Designing a minibinder against N-acylglucosamine 2-epimerase

The target is N-acylglucosamine 2-epimerase from Callorhinchus milii: CVSHRGFFTCLSQDGSCYDDLKYIWLQGRQVWTYCHLYRNVERFHTPEILNAAIKGGAFLLSHARVSPGSRKCAFVVRRGGAAVKVQRSMFSECFYVLAMDELWRVTGEERYKVRERD

The starting binder is: PPLLTKDELEIVLQLLREAVKDFAAFLSEGGDPDGEDIIRAAYAYARNLLAFVSPYIDDDTKRRILREVDSDIEELRRQ

Modelled complex:
């Protein structure tokens, strides 16, 4: 669990830290959300939110895909990135692509570009 | 700091509404057999977003949004 205030903390309803499991679709959605606010709400066009999105993107680049070159993402990974669960549903892959697309729009960095034939 | 304008607040509210729709779709596909991890994730997402925007909304608006989010998420649990 992350104890920092702000965008990356996942907490239970009672405030305790529970997120030794990371849901890839949720991570992707959080990155997408930060990029969306950065682009569309001027008061949130700040280095703070951009850096938060980039850190989330780095996690996804390192740990979301089950193997290099594969489009398949884990459904759940541990905090350190070890895959715990892989499912047939496409939610992880969809939110991974949405997150990467937003990151590419805000940064222009090729590492976020998702190739369609892949 | 200045409060969110109507347009800014609507962007935040739409993000929350779209997230609830996505969580509902995920639950309906049976991705988590007991649904509790999805429910906890839904609360975490909503709380993180509201904490992020909290300095820019008044207390009445914050309480109203929290009640609506809690109601929406509890409806997911029942389905």
């Amino acid at each position: 669990c992350v104890s920092h205030r702000g965008f990356f903390t996942c907490l239970s309803q009672d405030g305790s830290c529970y997120d030794d499991l990371k849901y890839i679709w949720l991570q992707g959605r959080q990155v997408w959300t930060y990029c969306h606010l950065y682009r569309n709400v001027e008061r949130f066009h700040t280095p703070e939110i951009l850096n938060a999105a980039i850190k989330g993107g780095a996690f996804l680049l390192s740990h979301a895909r089950v193997s290099p070159g594969s489009r398949k993402c884990a459904f759940v990974v541990r905090r350190g990135g070890a895959a715990v669960k892989v499912q047939r549903s496409m939610f992880s892959e969809c939110f991974y692509v949405l997150a990467m697309d937003e990151l590419w729009r805000v940064t222009g960095e090729e590492r976020y570009k998702v190739r369609e034939r892949d | 700091p200045p409060l969110l304008t109507k347009d800014e607040l609507e962007i935040v509210l739409q993000l929350l509404r779209e997230a609830v729709k996505d969580f509902a779709a995920f639950l309906s596909e049976g991705g988590d057999p007991d649904g509790e991890d999805i429910i906890r994730a839904a609360y975490a997402y909503a709380r993180n977003l509201l904490a992020f925007v909290s300095p820019y909304i008044d207390d009445d608006t914050k309480r109203r949004i929290l009640r609506e989010v809690d109601s929406d998420i509890e409806e997911l649990r029942r389905q």

All structures and binding outcomes here are computed predictions, not measurements.

Trial 1 is A25L+A44M. The binder's Ala25, in helix 1, grazes target Phe91, while its Ala44, in helix 2, has no stable contact. The binder bearing both mutations is predicted to perform like the starting design, which is kept. Leu25 still only grazes Phe91, and Met44 reaches target Tyr18 and Leu26. There seems to be room for a longer side chain at 44, though the pair brings no net gain.

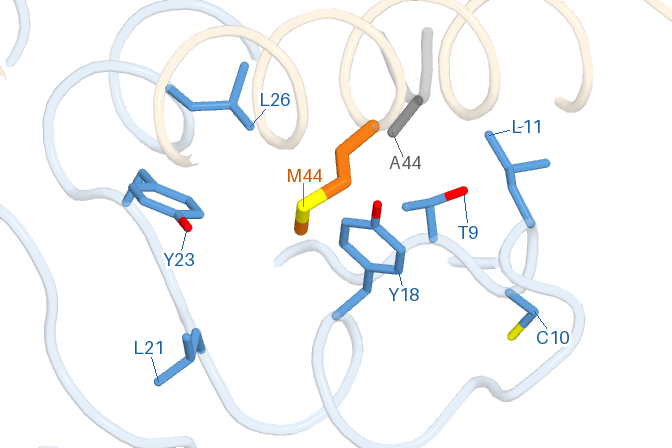
A44M near target Tyr18 and Leu26, with the old side chain gray, the new one orange and target residues blue. In every panel, a dashed line is a polar contact in that particular model; the text goes by what most predictions agree on, which may be fewer bonds.

Trial 2 is Y45F+F52L, both in helix 2. The binder's Tyr45 lies against target Leu26, Arg29, Gln30 and Thr33, hydrogen bonding to Thr33, and its Phe52 meets target Leu37, Phe44 and Ile49. What the pair does, in the model, is leave binding as it was, so neither mutation is kept. Phe45 loses the hydrogen bond and Arg29, and Leu52 retains only Ile49. Either these losses matter little or the mutations offset each other.

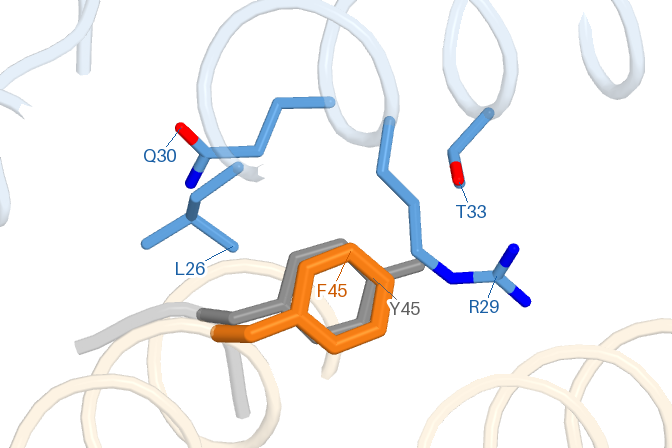
Y45F with target Leu26, Arg29, Gln30 and Thr33.

Trial 3 is L3F+A25K. The binder's Leu3, in the opening loop, hydrogen bonds through its backbone to target Arg43, and its Ala25 skims target Phe91. Predicted binding holds steady, and the starting design stays. Phe3 keeps the bond, as expected when the side chain takes no part in it, and Lys25 finds no steady partner.

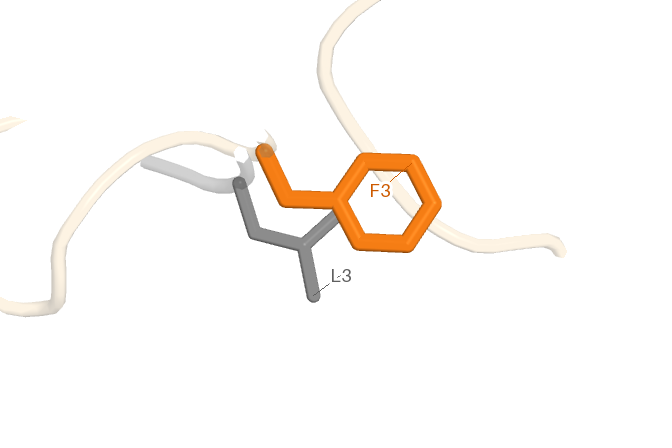
L3F, with no target residue close enough to be drawn.

Trial 4 is I38T+F52L, both in helix 2. The binder's Ile38 has no stable contact, and its Phe52 sits against target Leu37, Phe44 and Ile49. Modeled together, the mutations appear to enhance binding, and this becomes the best design so far. Thr38 brushes target Trp25, Leu52 rests on target Tyr34 and Ile49, and binder Ala44 now meets target Thr9. Smaller side chains may let helix 2 settle more snugly. F52L gave no gain alongside Y45F, so neither mutation can be credited alone.

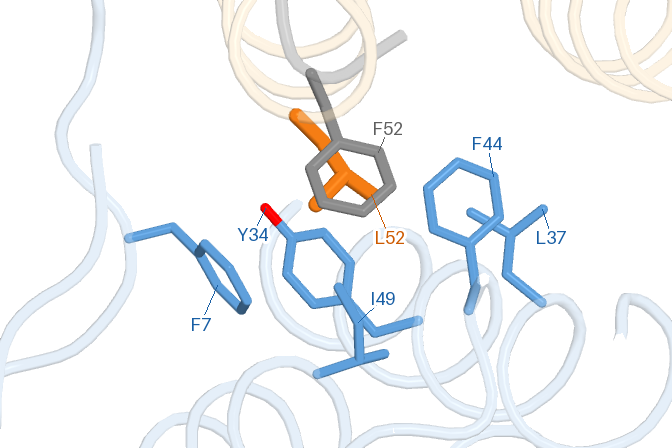
F52L among target Tyr34, Leu37, Phe44 and Ile49.

Trial 5 is E8R+F23Y, both in helix 1. The binder's Glu8 touches target Val41 and forms a salt bridge with target Arg43, while its Phe23 leans on target Trp25. With this pair, predicted binding is down relative to the best design so far, and both mutations are dropped. The binder's new Tyr23 still meets Trp25. Arg8 keeps Val41 but pairs with target Glu42, and binder Leu3 loses its backbone bond to Arg43. A positive charge beside Arg43 plausibly unsettles this end of the binder, although F23Y may contribute.

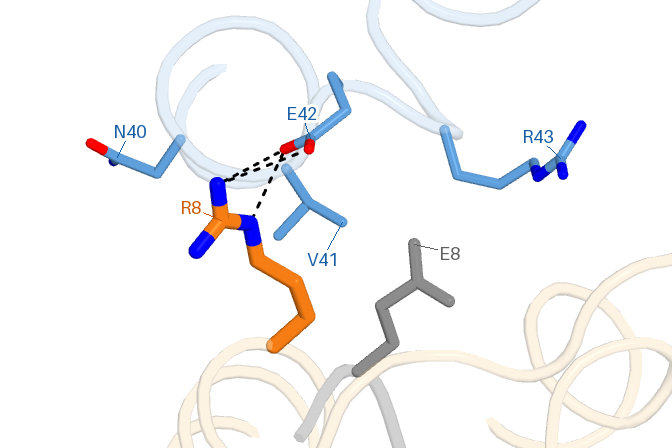
E8R with target Val41, Glu42 and Arg43.

Trial 6 is G31P+T38V. The binder's Gly31, in the loop after helix 1, makes a backbone hydrogen bond to target Gln87, and its Thr38 lightly touches target Trp25. If tested, the pair should come out level with the best design so far, and it is not adopted. Neither new residue holds a contact, which suggests that the Gln87 bond and the threonine hydroxyl are both dispensable.

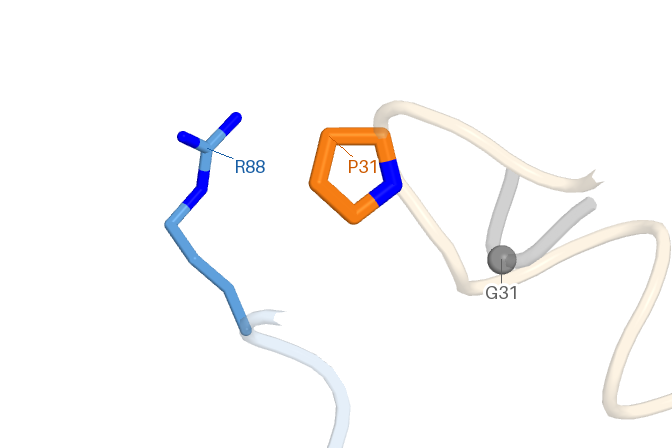
G31P near target Arg88, with the old binder laid onto the new pose.

Trial 7 is F23M+R40S. The binder's Phe23 lies against target Trp25, and its Arg40, in helix 2, has no steady partner in this design. The binder bearing these mutations is predicted to match the best design so far, which stands. Met23 keeps the Trp25 contact, and Ser40 just reaches target Thr9 and Leu11. Position 23 apparently does not need an aromatic ring.

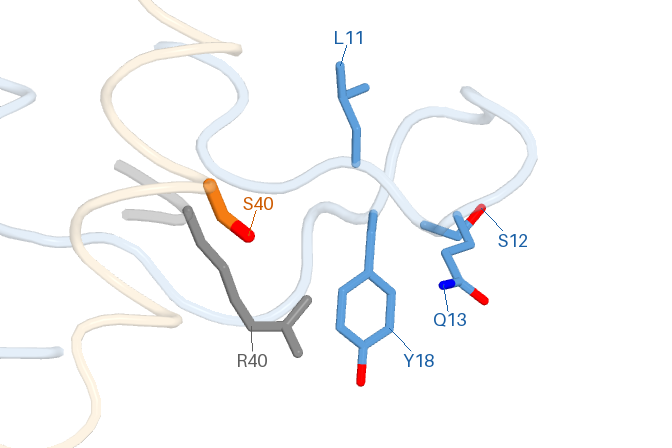
R40S with target Leu11, Ser12, Gln13 and Tyr18.

Trial 8 is G31D+A44F. The binder's Gly31 bonds through its backbone to target Gln87, and its Ala44 touches target Thr9. The computed effect is to leave binding unchanged, so both are set aside. Asp31 keeps the Gln87 bond and adds hydrogen bonds to target Ser89, while Phe44 on the binder meets target Leu26 and Gln30. The added contacts bring no benefit, perhaps because polar groups must give up water to form new bonds.

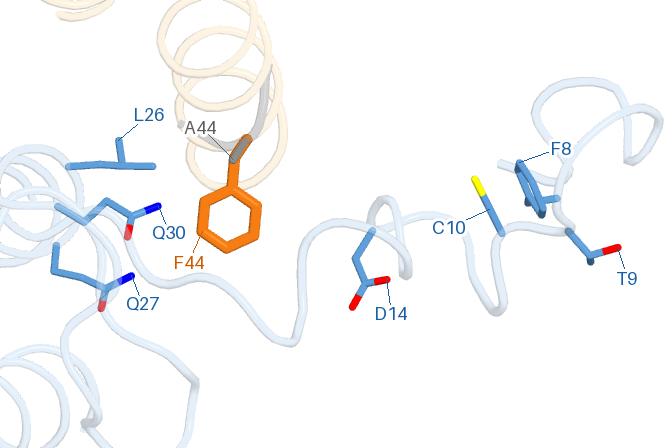
A44F with target Thr9, Leu26 and Gln30.

Trial 9 is R40Y+L49M, both in helix 2. The binder's Arg40 lacks a stable contact, and its Leu49 skims target Thr33 and Leu37. Binding holds steady, according to the model, and the pair is not kept. Tyr40 lies against target Tyr23 and Met49 grazes Thr33, but binder Ala44 and Val53 lose their contacts with target Thr9 and Phe44, respectively. Gains and losses may simply cancel.

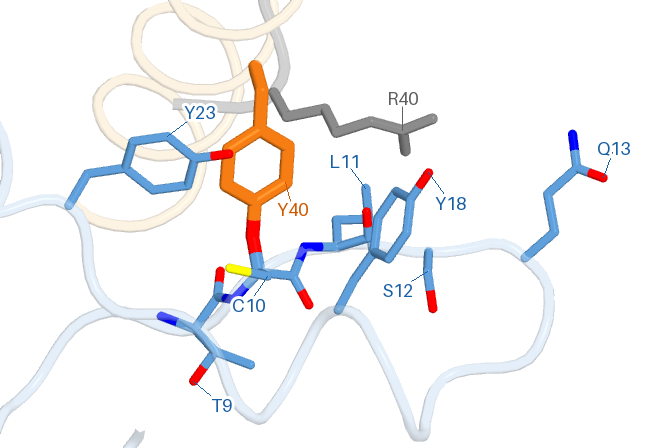
R40Y with target Leu11, Tyr18 and Tyr23.

Trial 10 is P1S+F23A. The binder's terminal Pro1 makes no steady contact, and its Phe23 rests on target Trp25. As modeled, the pair appears to strengthen binding, and it is carried into a new best design so far. Ser1 remains free and Ala23 only grazes Trp25, but binder Asp22 gains target Phe91, binder Phe26 gains target Ser89, and binder Asp32 forms a salt bridge with target Lys85. Removing bulk beside Trp25 may let these neighbors approach, though F23A is not tested apart from P1S.

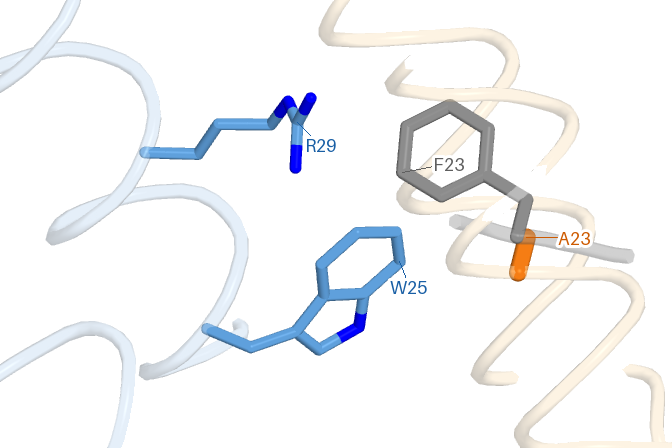
F23A with target Trp25 and Arg29.

Trial 11 is L4I+F26M. The binder's Leu4, in the opening loop, touches target Arg43, and its Phe26, in helix 1, contacts target Phe75, Ser89 and Phe91. Predicted binding is flat against the best design so far, which is retained. Ile4 loosens its contact with Arg43, while Met26 lies on target Trp25 and Phe91. Long, flexible methionine seems able to stand in for the ring on this aromatic patch.

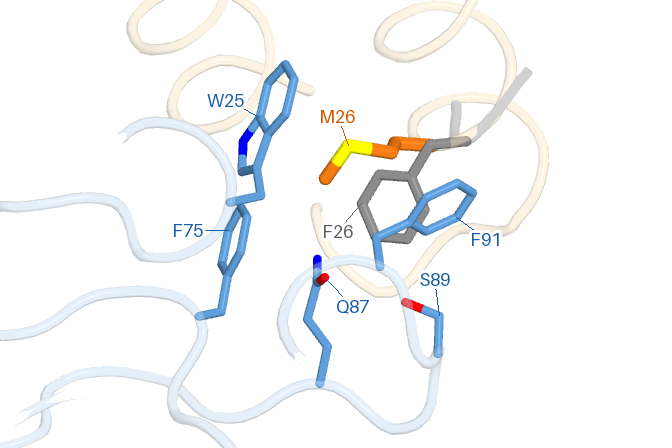
F26M among target Trp25, Phe75, Ser89 and Phe91.

Trial 12 is A42L+Y45F. The binder's Ala42, in helix 2, sits against target Trp25, and its Tyr45 contacts target Leu26, Arg29, Gln30 and Thr33, with a hydrogen bond to Thr33. If tested, this variant should fall behind the best design so far, so it is dropped. Phe45 keeps those neighbors but not the bond, Leu42 only skims Trp25, and binder Asn48 loses its bond to the backbone of target Phe8. Since Y45F was tolerated alongside F52L, crowding by Leu42 is a reasonable suspect, but the missing hydroxyl may also count.

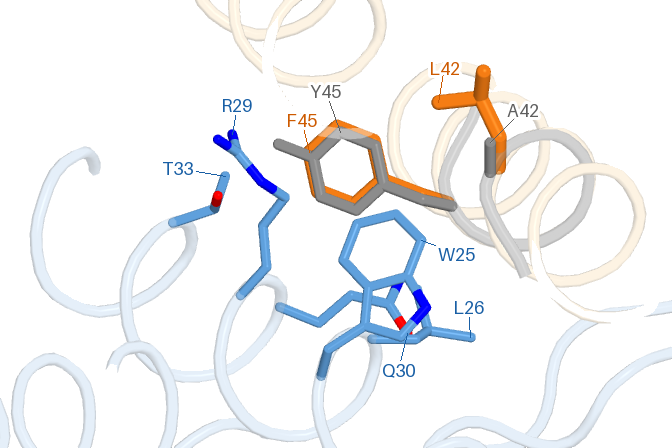
Y45F and A42L with target Trp25, Leu26, Arg29, Gln30 and Thr33.

Trial 13 is D37F+N48E, both in helix 2. The binder's Asp37 hydrogen bonds to target Tyr23, touches target Phe75 and forms a salt bridge with target Lys85. Its Asn48 hydrogen bonds to target Gln30 and the backbone of target Phe8. The binder bearing this pair is predicted to underperform the best design so far and is discarded. Phe37 merely leans on Tyr23, and Glu48 grazes Gln30. Lost polar pairing is the likely cause: phenylalanine offers no charge, and glutamate cannot donate a hydrogen bond as asparagine's amide does.

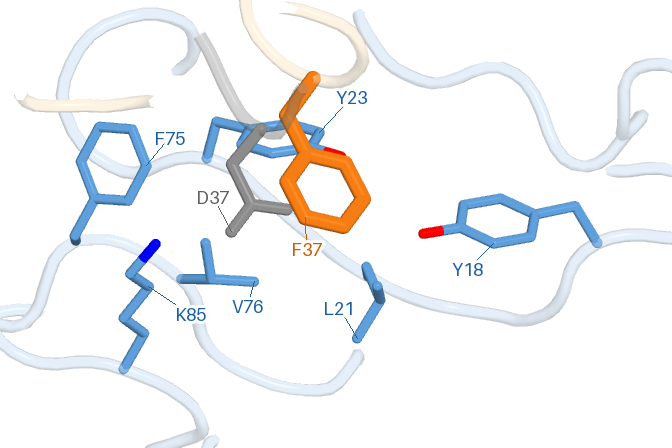
D37F with target Tyr23, Phe75 and Lys85.

Trial 14 is E8R+D32A. The binder's Glu8 touches target Val41 and pairs with target Arg43, while its loop residue Asp32 touches target Phe75 and pairs with target Lys85. What these mutations do, in the prediction, is reduce binding, and neither is kept. Ala32 has no stable contact, although binder Asp34 picks up Lys85. Arg8 again turns to target Glu42, and binder Leu3 again loses Arg43. Seeing this with two different partner mutations strengthens the inference that position 8 suits an acid.

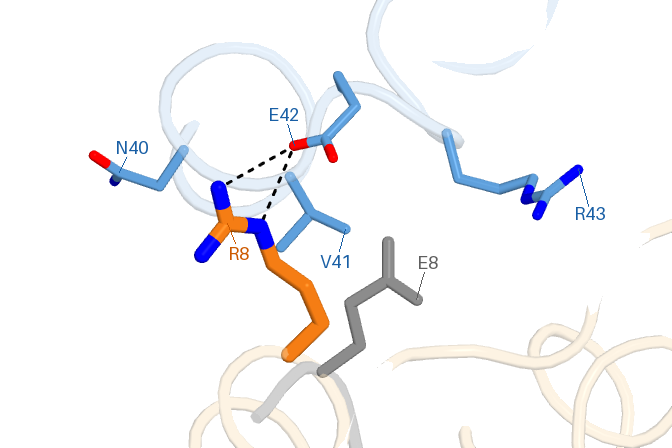
E8R beside target Asn40, Val41, Glu42 and Arg43.

Trial 15 is A44G+Y45K. The binder's Ala44 touches target Thr9, and its Tyr45 spans target Leu26, Arg29, Gln30 and Thr33. Binding drops sharply, per the model, and the pair is rejected. Gly44 only brushes target Thr9 and Leu11. Lys45 still hydrogen bonds to Thr33, yet binder Ala19, Asp22 and Phe26 lose target Arg29, Phe91 and Ser89, respectively. The bond evidently cannot rescue this variant. Lysine probably fills the space poorly and puts a like charge near Arg29, while glycine may weaken the helix.

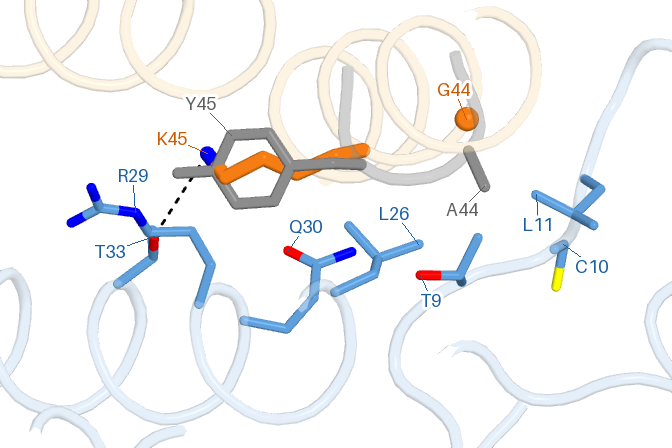
Y45K and A44G with target Thr9, Leu11, Leu26, Arg29, Gln30 and Thr33.

Trial 16 is F26L+T38Y. The binder's Phe26 contacts target Phe75, Ser89 and Phe91, and its Thr38 skims target Trp25 and Phe75. Modeled together, they appear to impair binding, so the best design so far stays. Leu26 on the binder retains only Phe91. Tyr38 reaches Phe75 and hydrogen bonds to target Gln87, but binder Ala42 loses Trp25 and binder Asn48 loses its bond to target Gln30. Leucine may lack the reach of phenylalanine or methionine, or the tyrosine may prop helix 2 away.

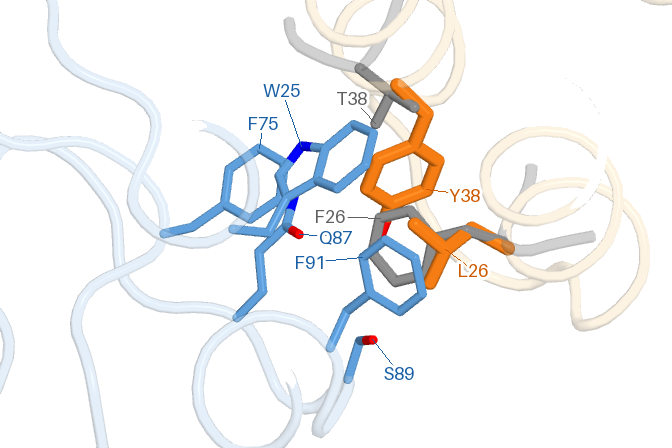
F26L and T38Y with target Trp25, Phe75, Gln87, Ser89 and Phe91.

Trial 17 is L3W+Y45T. The binder's Leu3 bonds through its backbone to target Arg43, and its Tyr45 covers target Leu26, Arg29, Gln30 and Thr33. Predicted binding is down against the best design so far, and the mutations are dropped. Trp3 keeps the backbone bond, whereas Thr45 only grazes Leu26 and Gln30, and the same helix 1 contacts vanish as with A44G+Y45K. Losing the ring at 45 is the likelier cause.

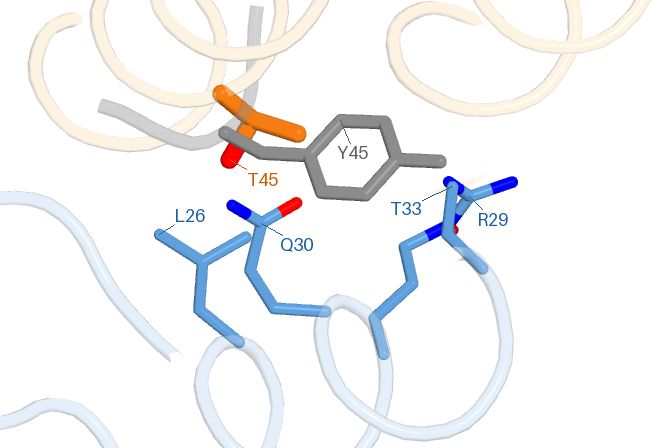
Y45T with target Leu26, Arg29, Gln30 and Thr33.

The overall best design comes from trial 10 and carries P1S+F23A+I38T+F52L. It is predicted to bind far better than the starting design, and its modeled interface is confident.

Its sequence is: SPLLTKDELEIVLQLLREAVKDAAAFLSEGGDPDGEDTIRAAYAYARNLLALVSPYIDDDTKRRILREVDSDIEELRRQ

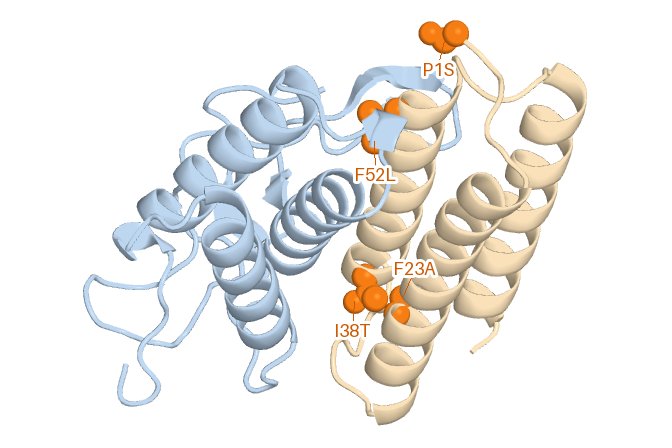
The final complex, with the target pale blue, the binder pale orange and side chains that differ from the start as orange spheres.

The predictions favor an aromatic ring at binder position 45, against target Leu26, Arg29, Gln30 and Thr33, with tyrosine the safest choice. Position 26 suits phenylalanine or methionine near target Phe91, and leucine serves at 52 against target Tyr34 and Ile49. Around target Trp25, the favored binder side chains are small: alanine at 23 and 42, and threonine or valine at 38.

The predictions also favor acids facing the target's positive charges, with binder Glu8 at Arg43 and binder Asp32 and Asp37 at Lys85, together with binder Asn48 bonding to target Gln30 and the Phe8 backbone. Binder Asp22 pairs with target Arg29 and binder Leu15 meets target Trp32 and Leu37, though neither is varied. Binder positions 25, 31 and 40 look tolerant, and 44 accepts larger side chains. The changes to avoid are arginine at 8, lysine or threonine at 45, glycine at 44, bulk at 38 or 42, and loss of the polar partners at 37 and 48, bearing in mind that every mutation is modeled as one of a pair.